Designing a minibinder against a Roseburia N-acetyltransferase

The target is [ribosomal protein bS18]-alanine N-acetyltransferase from Roseburia, or possibly one domain of it: MIQIREMQVRDTDAVAEIERQIFSQPWSRQGFLDAVNLGNTVFLVAEENNRIIGYIGMYLAMDEGEITNVAVAPVERCHGVGGMLLTELLKIAENKGVARIVLEVRASNDSAIRLYERNGFVQCGMRKGFYEFPKEDAYVMVHGH

The starting binder has 69 residues: PHRILTPEQALEEFERLFAEYAAENPDKSPEELAELYAEAREALDEAVEKYPEHLGYMVREIVKVILAQ

Modelled complex:
Amino acid sequence: MIQIREMQVRDTDAVAEIERQIFSQPWSRQGFLDAVNLGNTVFLVAEENNRIIGYIGMYLAMDEGEITNVAVAPVERCHGVGGMLLTELLKIAENKGVARIVLEVRASNDSAIRLYERNGFVQCGMRKGFYEFPKEDAYVMVHGH
Amino acid sequence: PHRILTPEQALEEFERLFAEYAAENPDKSPEELAELYAEAREALDEAVEKYPEHLGYMVREIVKVILAQ
């Protein structure tokens, strides 16, 4: 059974490994440790059989949130884990009074874009050449007003 | 997903956001703006030391929190 819970210090090695498998410019373990300890963040992990299989993170600033990433280990990608993480994050954001959540996503990442759209995000802009390795535009998406 | 800024890129973004703040607050004196800049810049220097992988967020946090006075 997949459980969604707060990310803890003990999870940082596993989430950094997932990030290295997926992204061209991953955070280090220290980057995740710092994120957990910043105090104005929401970081969640998906756990199955005592293994971390995915994570989601969000910075908070006043009544706004910024999703840092949604990542699922490749072996688990077809089980809806990204949606479970996002749903729980949105529930927590609402409880904290977050009025608006923004994110950037690679313009080519159709699966992530569809996930966000199914969960109430709307494309509202584009940042040309925002990503590197490879260089690529980002769509900007927003939830709320 | 996130993007990791270098300290130079973070400073560039900070300068842009501070210029926007100054333009949006014409009733602030040059002395008030200088004091706000110094406070915000000190916070940015601390962020570069403490949170080098989170500088994009830290720049935006500084602007929203310190300069929203």
């Amino acid at each position: 059974m997949i459980q969604i819970r707060e990310m803890q210090v003990r999870d940082t090695d596993a989430v950094a490994e997932i990030e290295r498998q997926i992204f061209s410019q991953p955070w280090s373990r220290q980057g995740f440790l710092d994120a957990v300890n910043l105090g104005n963040t929401v970081f969640l992990v998906a756990e199955e059989n005592n293994r971390i299989i995915g994570y989601i993170g969000m910075y908070l600033a006043m009544d706004e949130g910024e999703i840092t990433n949604v990542a699922v280990a490749p072996v688990e990608r077809c089980h809806g884990v990204g949606g479970m993480l996002l749903t729980e994050l949105l529930k927590i954001a609402e409880n904290k009074g977050v009025a608006r959540i923004v994110l950037e996503v690679r313009a080519s990442n159709d699966s992530a874009i569809r996930l966000y759209e199914r969960n109430g995000f709307v494309q509202c802009g584009m940042r040309k050449g925002f990503y590197e390795f490879p260089k690529e535009d980002a769509y900007v998406m927003v939830h709320g007003h | 997903p996130h993007r990791i800024l270098t300290p130079e890129q973070a400073l560039e973004e900070f300068e842009r956001l501070f210029a926007e703040y100054a333009a949006e607050n014409p009733d602030k004196s040059p002395e008030e703006l200088a004091e706000l800049y110094a406070e915000a810049r000190e916070a940015l220097d601390e962020a570069v030391e403490k949170y080098p992988e989170h500088l994009g967020y830290m720049v935006r946090e500084i602007v929203k929190v310190i300069l929203a006075q």

Every structure and outcome here is a computed prediction, and none has been checked by experiment.

1. Q: Binder loop residue Glu53 hydrogen-bonds with target Trp27, Ser28 and Gly31, while Lys64 in binder helix 3 forms a salt bridge with target Glu64. What do E53I and K64Y do? A: Predicted affinity is far lower, and the binder has no reliable placement. Isoleucine cannot make side-chain hydrogen bonds and tyrosine has no positive charge, so either loss could be responsible. The starting sequence remains the working design.

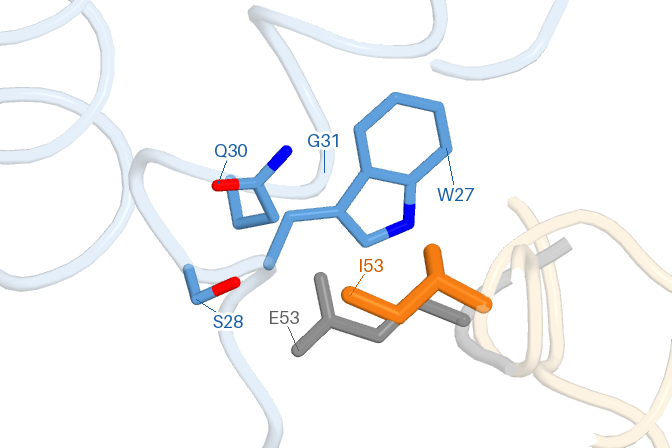
E53I is shown with the old side chain in gray, the new one in orange, and target Trp27, Ser28 and Gly31 in blue. In every panel, a dashed line is a polar contact in that particular model; some don't hold up in repeat predictions, and the text doesn't count them.

2. Q: Binder loop residue His54 rests against target Trp27 and Ala35 and hydrogen-bonds to Gly31 and Tyr59. In helix 3, Met58 grazes target Leu38, and Glu61 grazes target Asn40, Leu60 and Ala61. How do H54Q, M58L and E61Q fare? A: Predicted affinity is about the same, so the working design stays. Gln54 keeps the bond to Gly31, Leu58 meets Tyr59, and Gln61 bonds to the Asn40 and Leu60 backbones. Losses, including the hydrogen bond to Tyr59, may offset these gains.

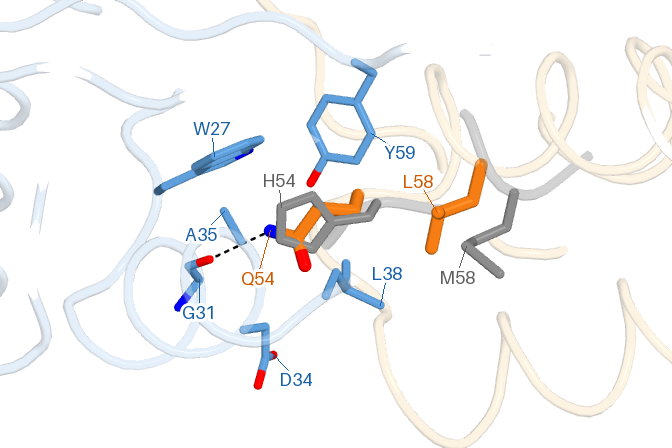
H54Q and M58L are shown with target Trp27, Gly31, Leu38 and Tyr59.

3. Q: Ile4, in the binder's N-terminal loop, lies against target Trp27, and Arg60 in helix 3 pairs with target Glu66. What follows from I4A and R60K, with E61R at the lightly engaged Glu61? A: The trial gives lower predicted affinity and is dropped. Lys60 preserves the salt bridge and Arg61 only brushes the target, but Ala4 loses contact. The missing hydrophobic contact with Trp27 is a plausible cause, though it is not isolated.

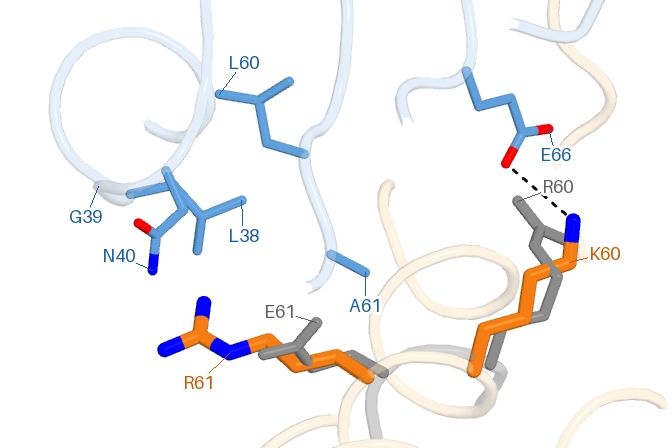
E61R and R60K appear beside target Gly39, Asn40, Leu60 and Glu66.

4. Q: Binder His2 hydrogen-bonds to target Glu19 and nestles against Pro26 and Trp27, while binder His54 bonds to target Gly31 and Tyr59. What happens with H2R and H54G? A: Predicted affinity falls sharply, with no dependable model of the complex, and neither replacement is kept. Arginine may be too long for the first site, while glycine removes the side chain at the second and may loosen its loop.

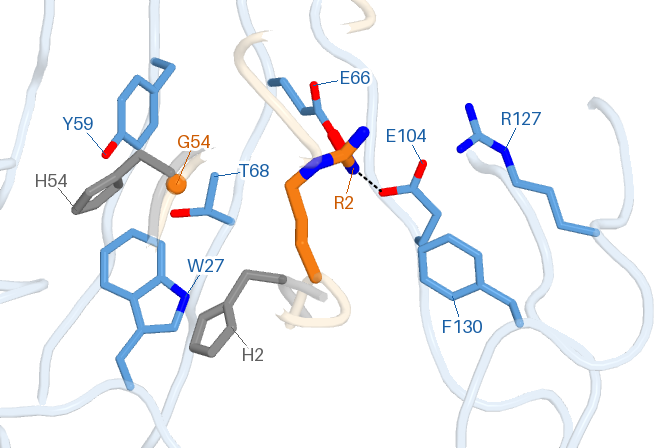
H2R and H54G are drawn with target Trp27, Tyr59, Glu66 and Thr68.

5. Q: Binder loop residue Arg3 leans on target Phe130 and hydrogen-bonds to its backbone, whereas binder Glu61 makes only glancing contact around target Asn40. Do R3I and E61K matter? A: Predicted affinity hardly moves, and the working design is unchanged. Ile3 lies against target Phe130 and Tyr131, and Lys61 just reaches Asn40. Nonpolar contact with the aromatic rings may make up for the lost hydrogen bond.

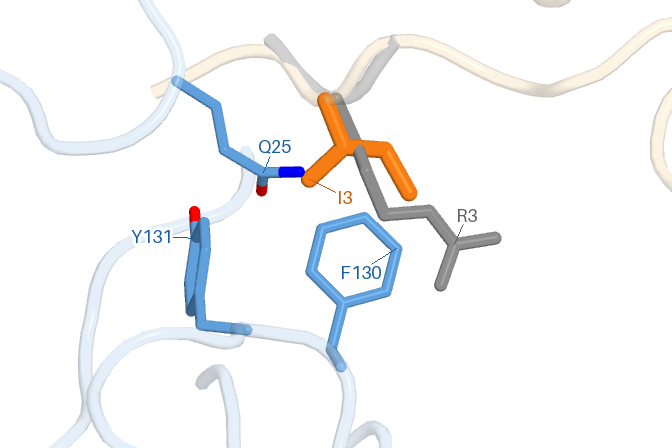
R3I is shown with target Gln25, Phe130 and Tyr131.

6. Q: Binder Arg3 contacts target Phe130, Ile4 contacts target Trp27, and Glu61 skims the target surface. What comes of R3A, I4K and E61Q? A: Predicted affinity is lower, the binding arrangement is uncertain, and the set is discarded. Gln61 is tolerated in trial 2, so suspicion falls on the N-terminal loop, where alanine offers Phe130 little surface and lysine puts a charge at a hydrophobic contact.

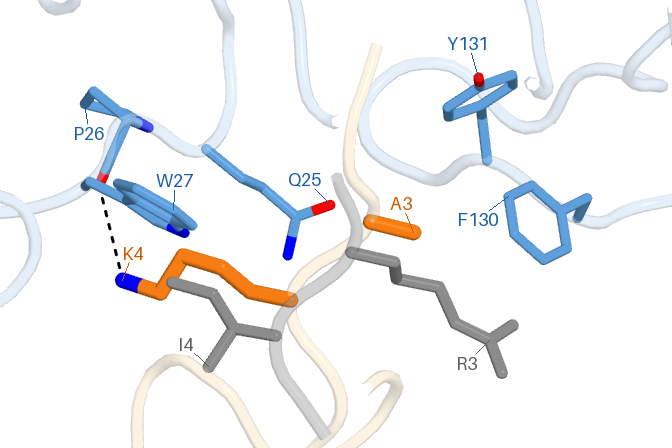
I4K and R3A appear with target Pro26, Trp27 and Phe130.

7. Q: I4W enlarges the binder residue touching target Trp27, and R60K alters the one paired with target Glu66. What is the result? A: Much lower predicted affinity rules the pair out, and no trustworthy contacts emerge. Since Lys60 can keep the salt bridge, as in trial 3, the likelier problem is a tryptophan too bulky for the space beside Trp27.

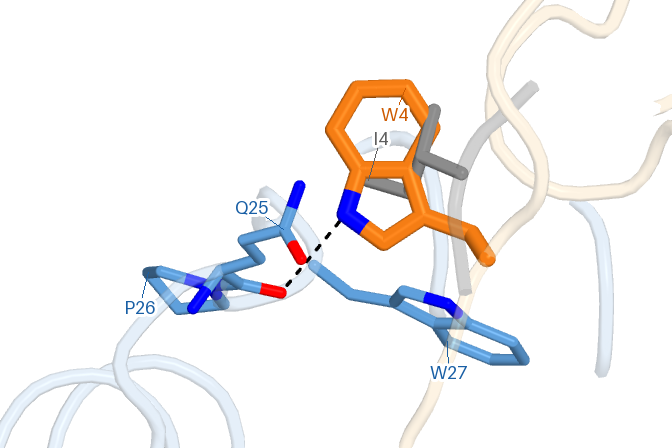
I4W is drawn beside target Gln25, Pro26 and Trp27.

8. Q: Pro1, at the binder's tip, sits among target Phe23, Asn69 and Tyr131, and binder His54 touches target Trp27, Gly31 and Tyr59. How do P1M and H54D perform? A: They leave predicted affinity far lower and the binder's position unresolved, so both are dropped. Flexible methionine may fit less well than the compact proline ring, and aspartate may be repelled by nearby target Asp34.

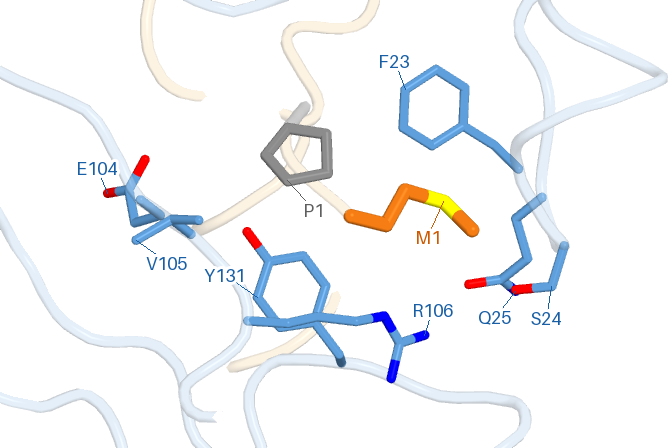
P1M is shown with target Phe23, Val105 and Tyr131.

9. Q: Binder loop residue Tyr51 covers target Asp34 and Leu38. In helix 3, Met58 grazes the same leucine and Ile62 has no lasting target contact. What do Y51H, M58G and I62F bring? A: Predicted affinity drops steeply, without a credible complex, and the working design stands. Histidine may cover Leu38 less well, glycine may weaken the helix, or phenylalanine may crowd the binder's own fold.

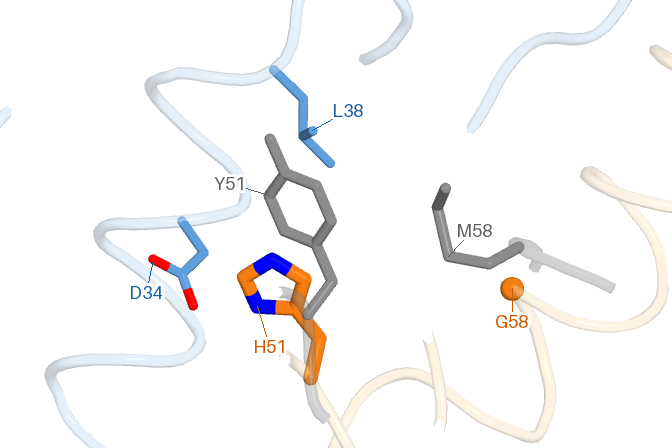
Y51H and M58G appear with target Asp34 and Leu38.

10. Q: Binder His2 hydrogen-bonds with target Glu19 and Thr68, and binder Glu53 uses both backbone and side chain to bond with target Trp27, Ser28 and Gly31. What about H2R with E53P? A: Predicted affinity is far lower, no placement is convincing, and neither is kept. Proline lacks both a backbone NH and a carboxylate, so it probably disrupts those bonds. Arg2, shared with trial 4, may also contribute.

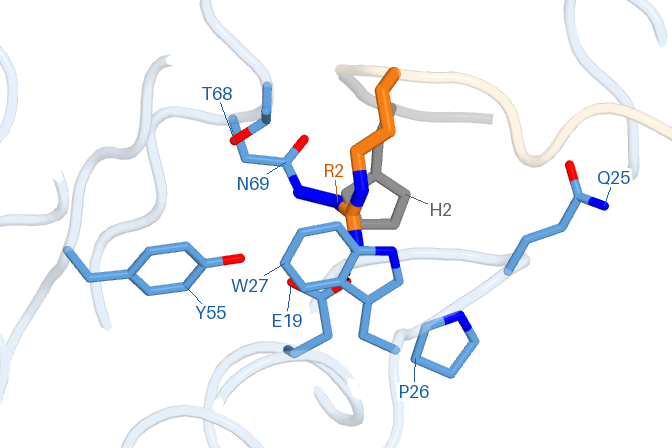
H2R is drawn with target Glu19, Pro26, Trp27 and Thr68.

11. Q: In binder helix 3, Gly56 makes no regular target contact, and Glu61 skims target Asn40, Leu60 and Ala61. What do G56L and E61R do? A: Predicted affinity is higher, and this becomes the working design. Arg61 hydrogen-bonds to the backbone of target Gly39, Asn40 and Leu60, Leu56 brushes target Phe130, and binder Glu13 gains a salt bridge with target Arg127. Arginine suits backbone carbonyls, yet it makes no such bonds in trial 3. Leucine may steady the helix and help position it, so neither replacement earns sole credit.

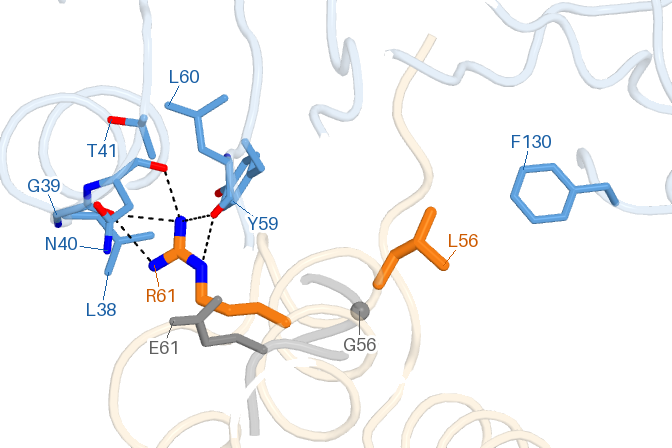
E61R and G56L are shown with target Gly39, Asn40, Leu60 and Phe130.

12. Q: Binder Met58 lightly touches target Leu38 and Tyr59. Binder Arg60 now forms salt bridges with target Glu66 and Glu104, close to the target's positive Arg127. How do M58Y and R60N fare? A: The pair has much lower predicted affinity and is set aside. Tyr58 only grazes Leu38, Asn60 hydrogen-bonds to Glu66, and binder His2 and Tyr57 lose some packing. The bulky tyrosine may shift the binder, perhaps more easily without the salt bridges, but this trial cannot separate the effects.

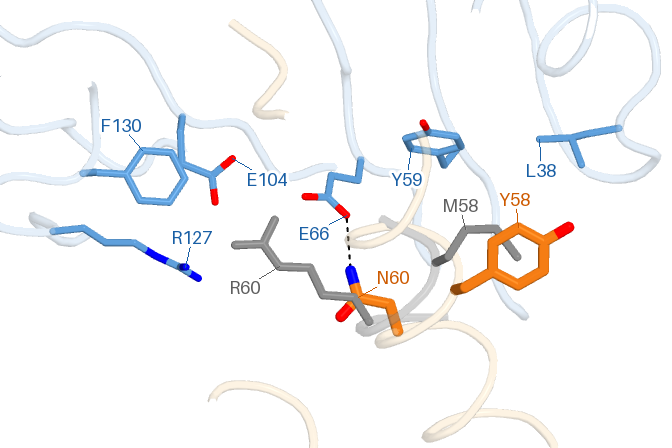
R60N and M58Y appear with target Leu38, Tyr59, Glu66, Glu104 and Arg127.

13. Q: Ala38 in binder helix 2 has no steady target partner, His54 bonds to target Gly31 and Tyr59, and Met58 skims target Leu38 and Tyr59. What follows from A38E, H54Q and M58L? A: Predicted affinity rises, and all three enter the working design. Gln54 retains the hydrogen bonds, Leu58 stays in light contact, and binder Tyr57 gains packing against target Trp27. Glu38 does not engage the target. H54Q and M58L also appear in the neutral trial 2, so context may matter; the contacts do not fully explain the gain.

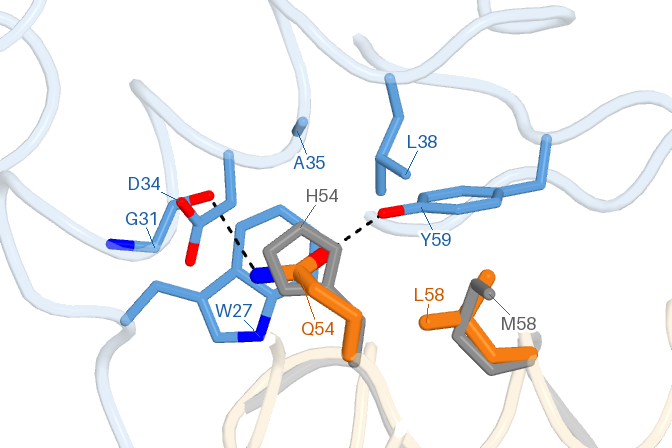
H54Q and M58L are drawn beside target Trp27, Gly31, Leu38 and Tyr59.

14. Q: Tyr57 in binder helix 3 spans target Trp27, Tyr59, Glu66 and Thr68, and its neighbor Leu58 brushes target Leu38 and Tyr59. What happens with Y57V and L58M? A: Lower predicted affinity leaves the working design as it is. Val57 no longer reaches Trp27, Met58 grazes only Leu38, and binder Gln54 loses its bond to Tyr59. A large aromatic ring probably fills this site better than short, branched valine, although the return to methionine may share the cost.

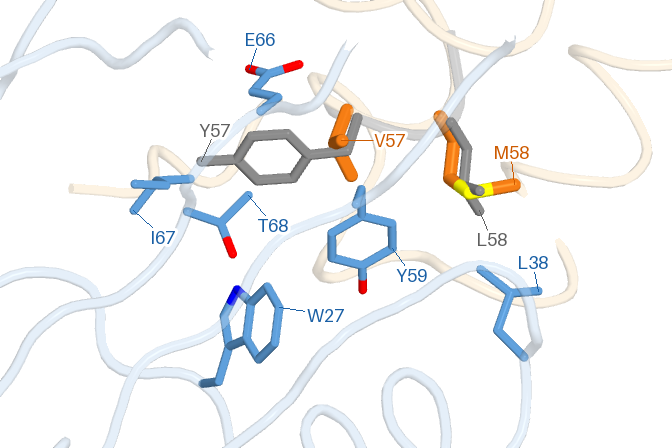
Y57V and L58M are shown with target Trp27, Tyr59, Glu66 and Thr68.

15. Q: Binder Gln54 bonds to target Gly31 and Tyr59, Leu56 now rests on target Phe130, and Arg61 bonds to target Gly39, Asn40 and Leu60. What comes of Q54N, L56I and R61N? A: Predicted affinity stays roughly level, and the replacements are not adopted. Asn54 keeps the bond to Gly31, Ile56 still meets Phe130, and Asn61 keeps the bond to Leu60. The other hydrogen bonds disappear, which suggests that they are not all essential.

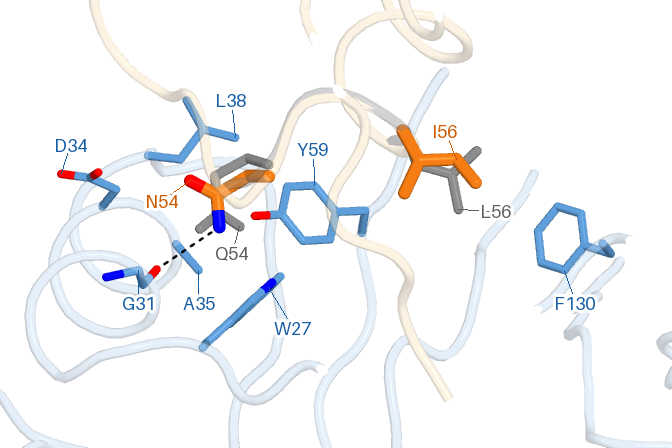
Q54N and L56I appear with target Trp27, Gly31, Tyr59 and Phe130.

16. Q: Tyr21 in binder helix 1 has no persistent target contact, while binder Arg60 pairs with target Glu66 and Glu104 near Arg127. What do Y21N and R60N do? A: Predicted affinity is higher, and both are carried forward. Asn60 lies against Glu66 and hydrogen-bonds to it, Asn21 stays off the target, and binder Pro1, Gln54 and Leu58 gain packing. A neutral side chain may relieve repulsion from Arg127, though Y21N could act through the fold. Because R60N is acceptable here, Tyr58 becomes the stronger suspect in trial 12.

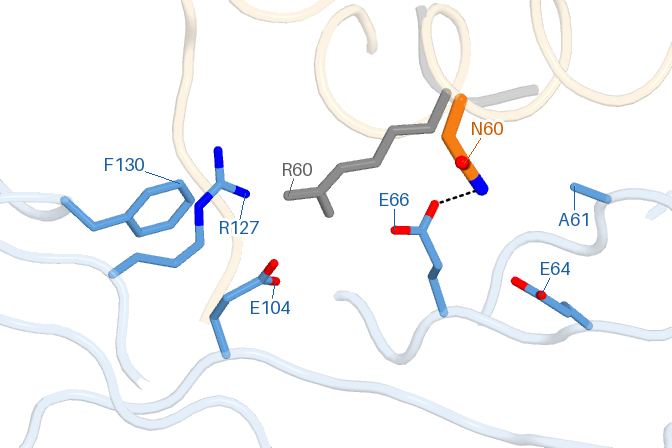
R60N is drawn with target Glu66, Glu104 and Arg127.

17. Q: Binder Tyr57 contacts target Trp27, Tyr59, Glu66 and Thr68, and binder Lys64 touches target Ala61 while pairing with Glu64. How do Y57F and K64L perform? A: Predicted affinity is far lower, so the working design holds. Phe57 keeps the same packing partners, whereas Leu64 retains only Ala61. Loss of the salt bridge is the likelier cause and fits trial 1, but a role for the tyrosine hydroxyl cannot be excluded.

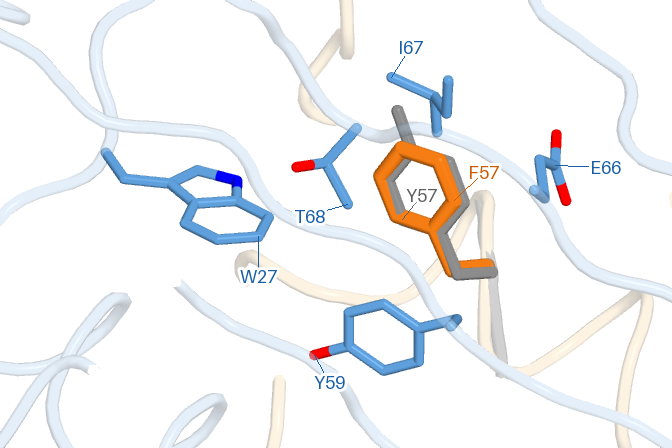
Y57F is shown with target Trp27, Tyr59, Glu66 and Thr68.

18. Q: Binder Arg3 bonds to the backbone of target Phe130, and binder Glu53 to target Trp27, Ser28 and Gly31. What is the effect of R3F and E53D? A: A large fall in predicted affinity excludes both. Phe3 spreads across target Gln25, Phe130, Tyr131 and Glu132 without the hydrogen bond, and Asp53 loses the bond to Gly31. Trial 5 suggests that Arg3's bond is dispensable, so aspartate's shorter reach or phenylalanine's bulk is the more likely problem.

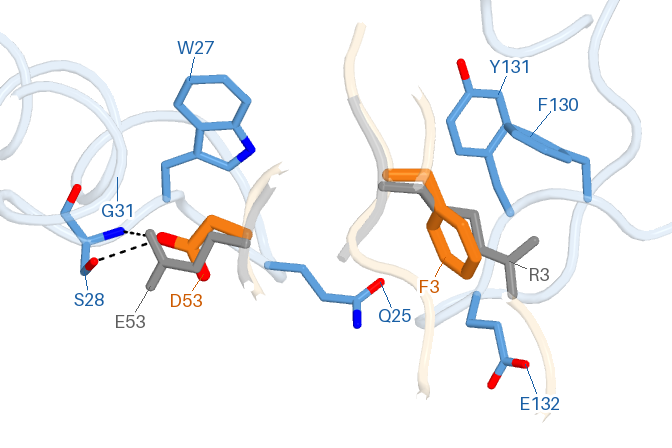
E53D and R3F appear with target Trp27, Ser28, Gly31, Phe130 and Tyr131.

The best design comes from trial 16 and has far higher predicted affinity than the start. It carries Y21N, A38E, H54Q, G56L, M58L, R60N and E61R, and its interface is modelled with confidence.

Final sequence: PHRILTPEQALEEFERLFAENAAENPDKSPEELAELYEEAREALDEAVEKYPEQLLYLVNRIVKVILAQ

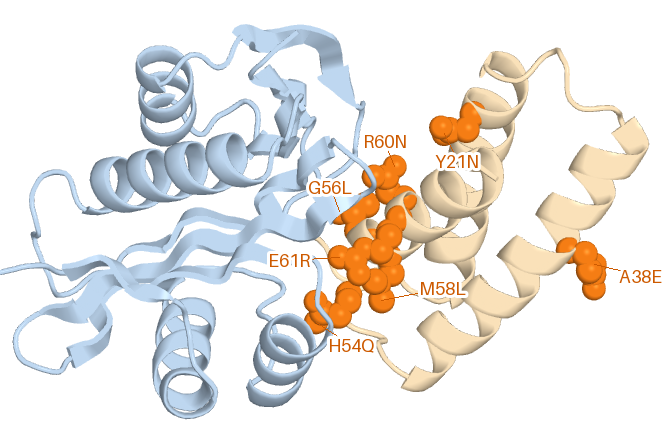
The whole final complex shows the target in pale blue and the binder in pale orange, with side chains that differ from the start as orange spheres.

The predictions favor a binder that surrounds target Trp27 using two loops and helix 3. In the N-terminal loop, they favor compact Pro1 against target Phe23 and Tyr131, His2 bonding to target Glu19, and a medium-sized hydrophobic residue at position 4, while position 3 accepts arginine or isoleucine. In the other loop, they favor Tyr51 over target Leu38, the full reach of Glu53 toward target Ser28 and Gly31, and a neutral hydrogen-bond donor such as glutamine at position 54.

Along binder helix 3, the preferred pattern is aliphatic side chains at 56 and 58, tyrosine at 57, asparagine at 60 facing target Glu66, a donor at 61 for the backbone of target Leu60, and lysine at 64 opposite target Glu64. Small nonpolar residues at 65 and 68 cover target Met62.

Because every trial combines replacements, the warnings about individual binder positions are inferences. The predictions disfavor replacing Pro1 or His2, shrinking, charging or greatly enlarging Ile4, and shortening or removing the acid at 53. They also argue against glycine or aspartate at 54, valine at 57, glycine or tyrosine at 58, and an uncharged residue at 64.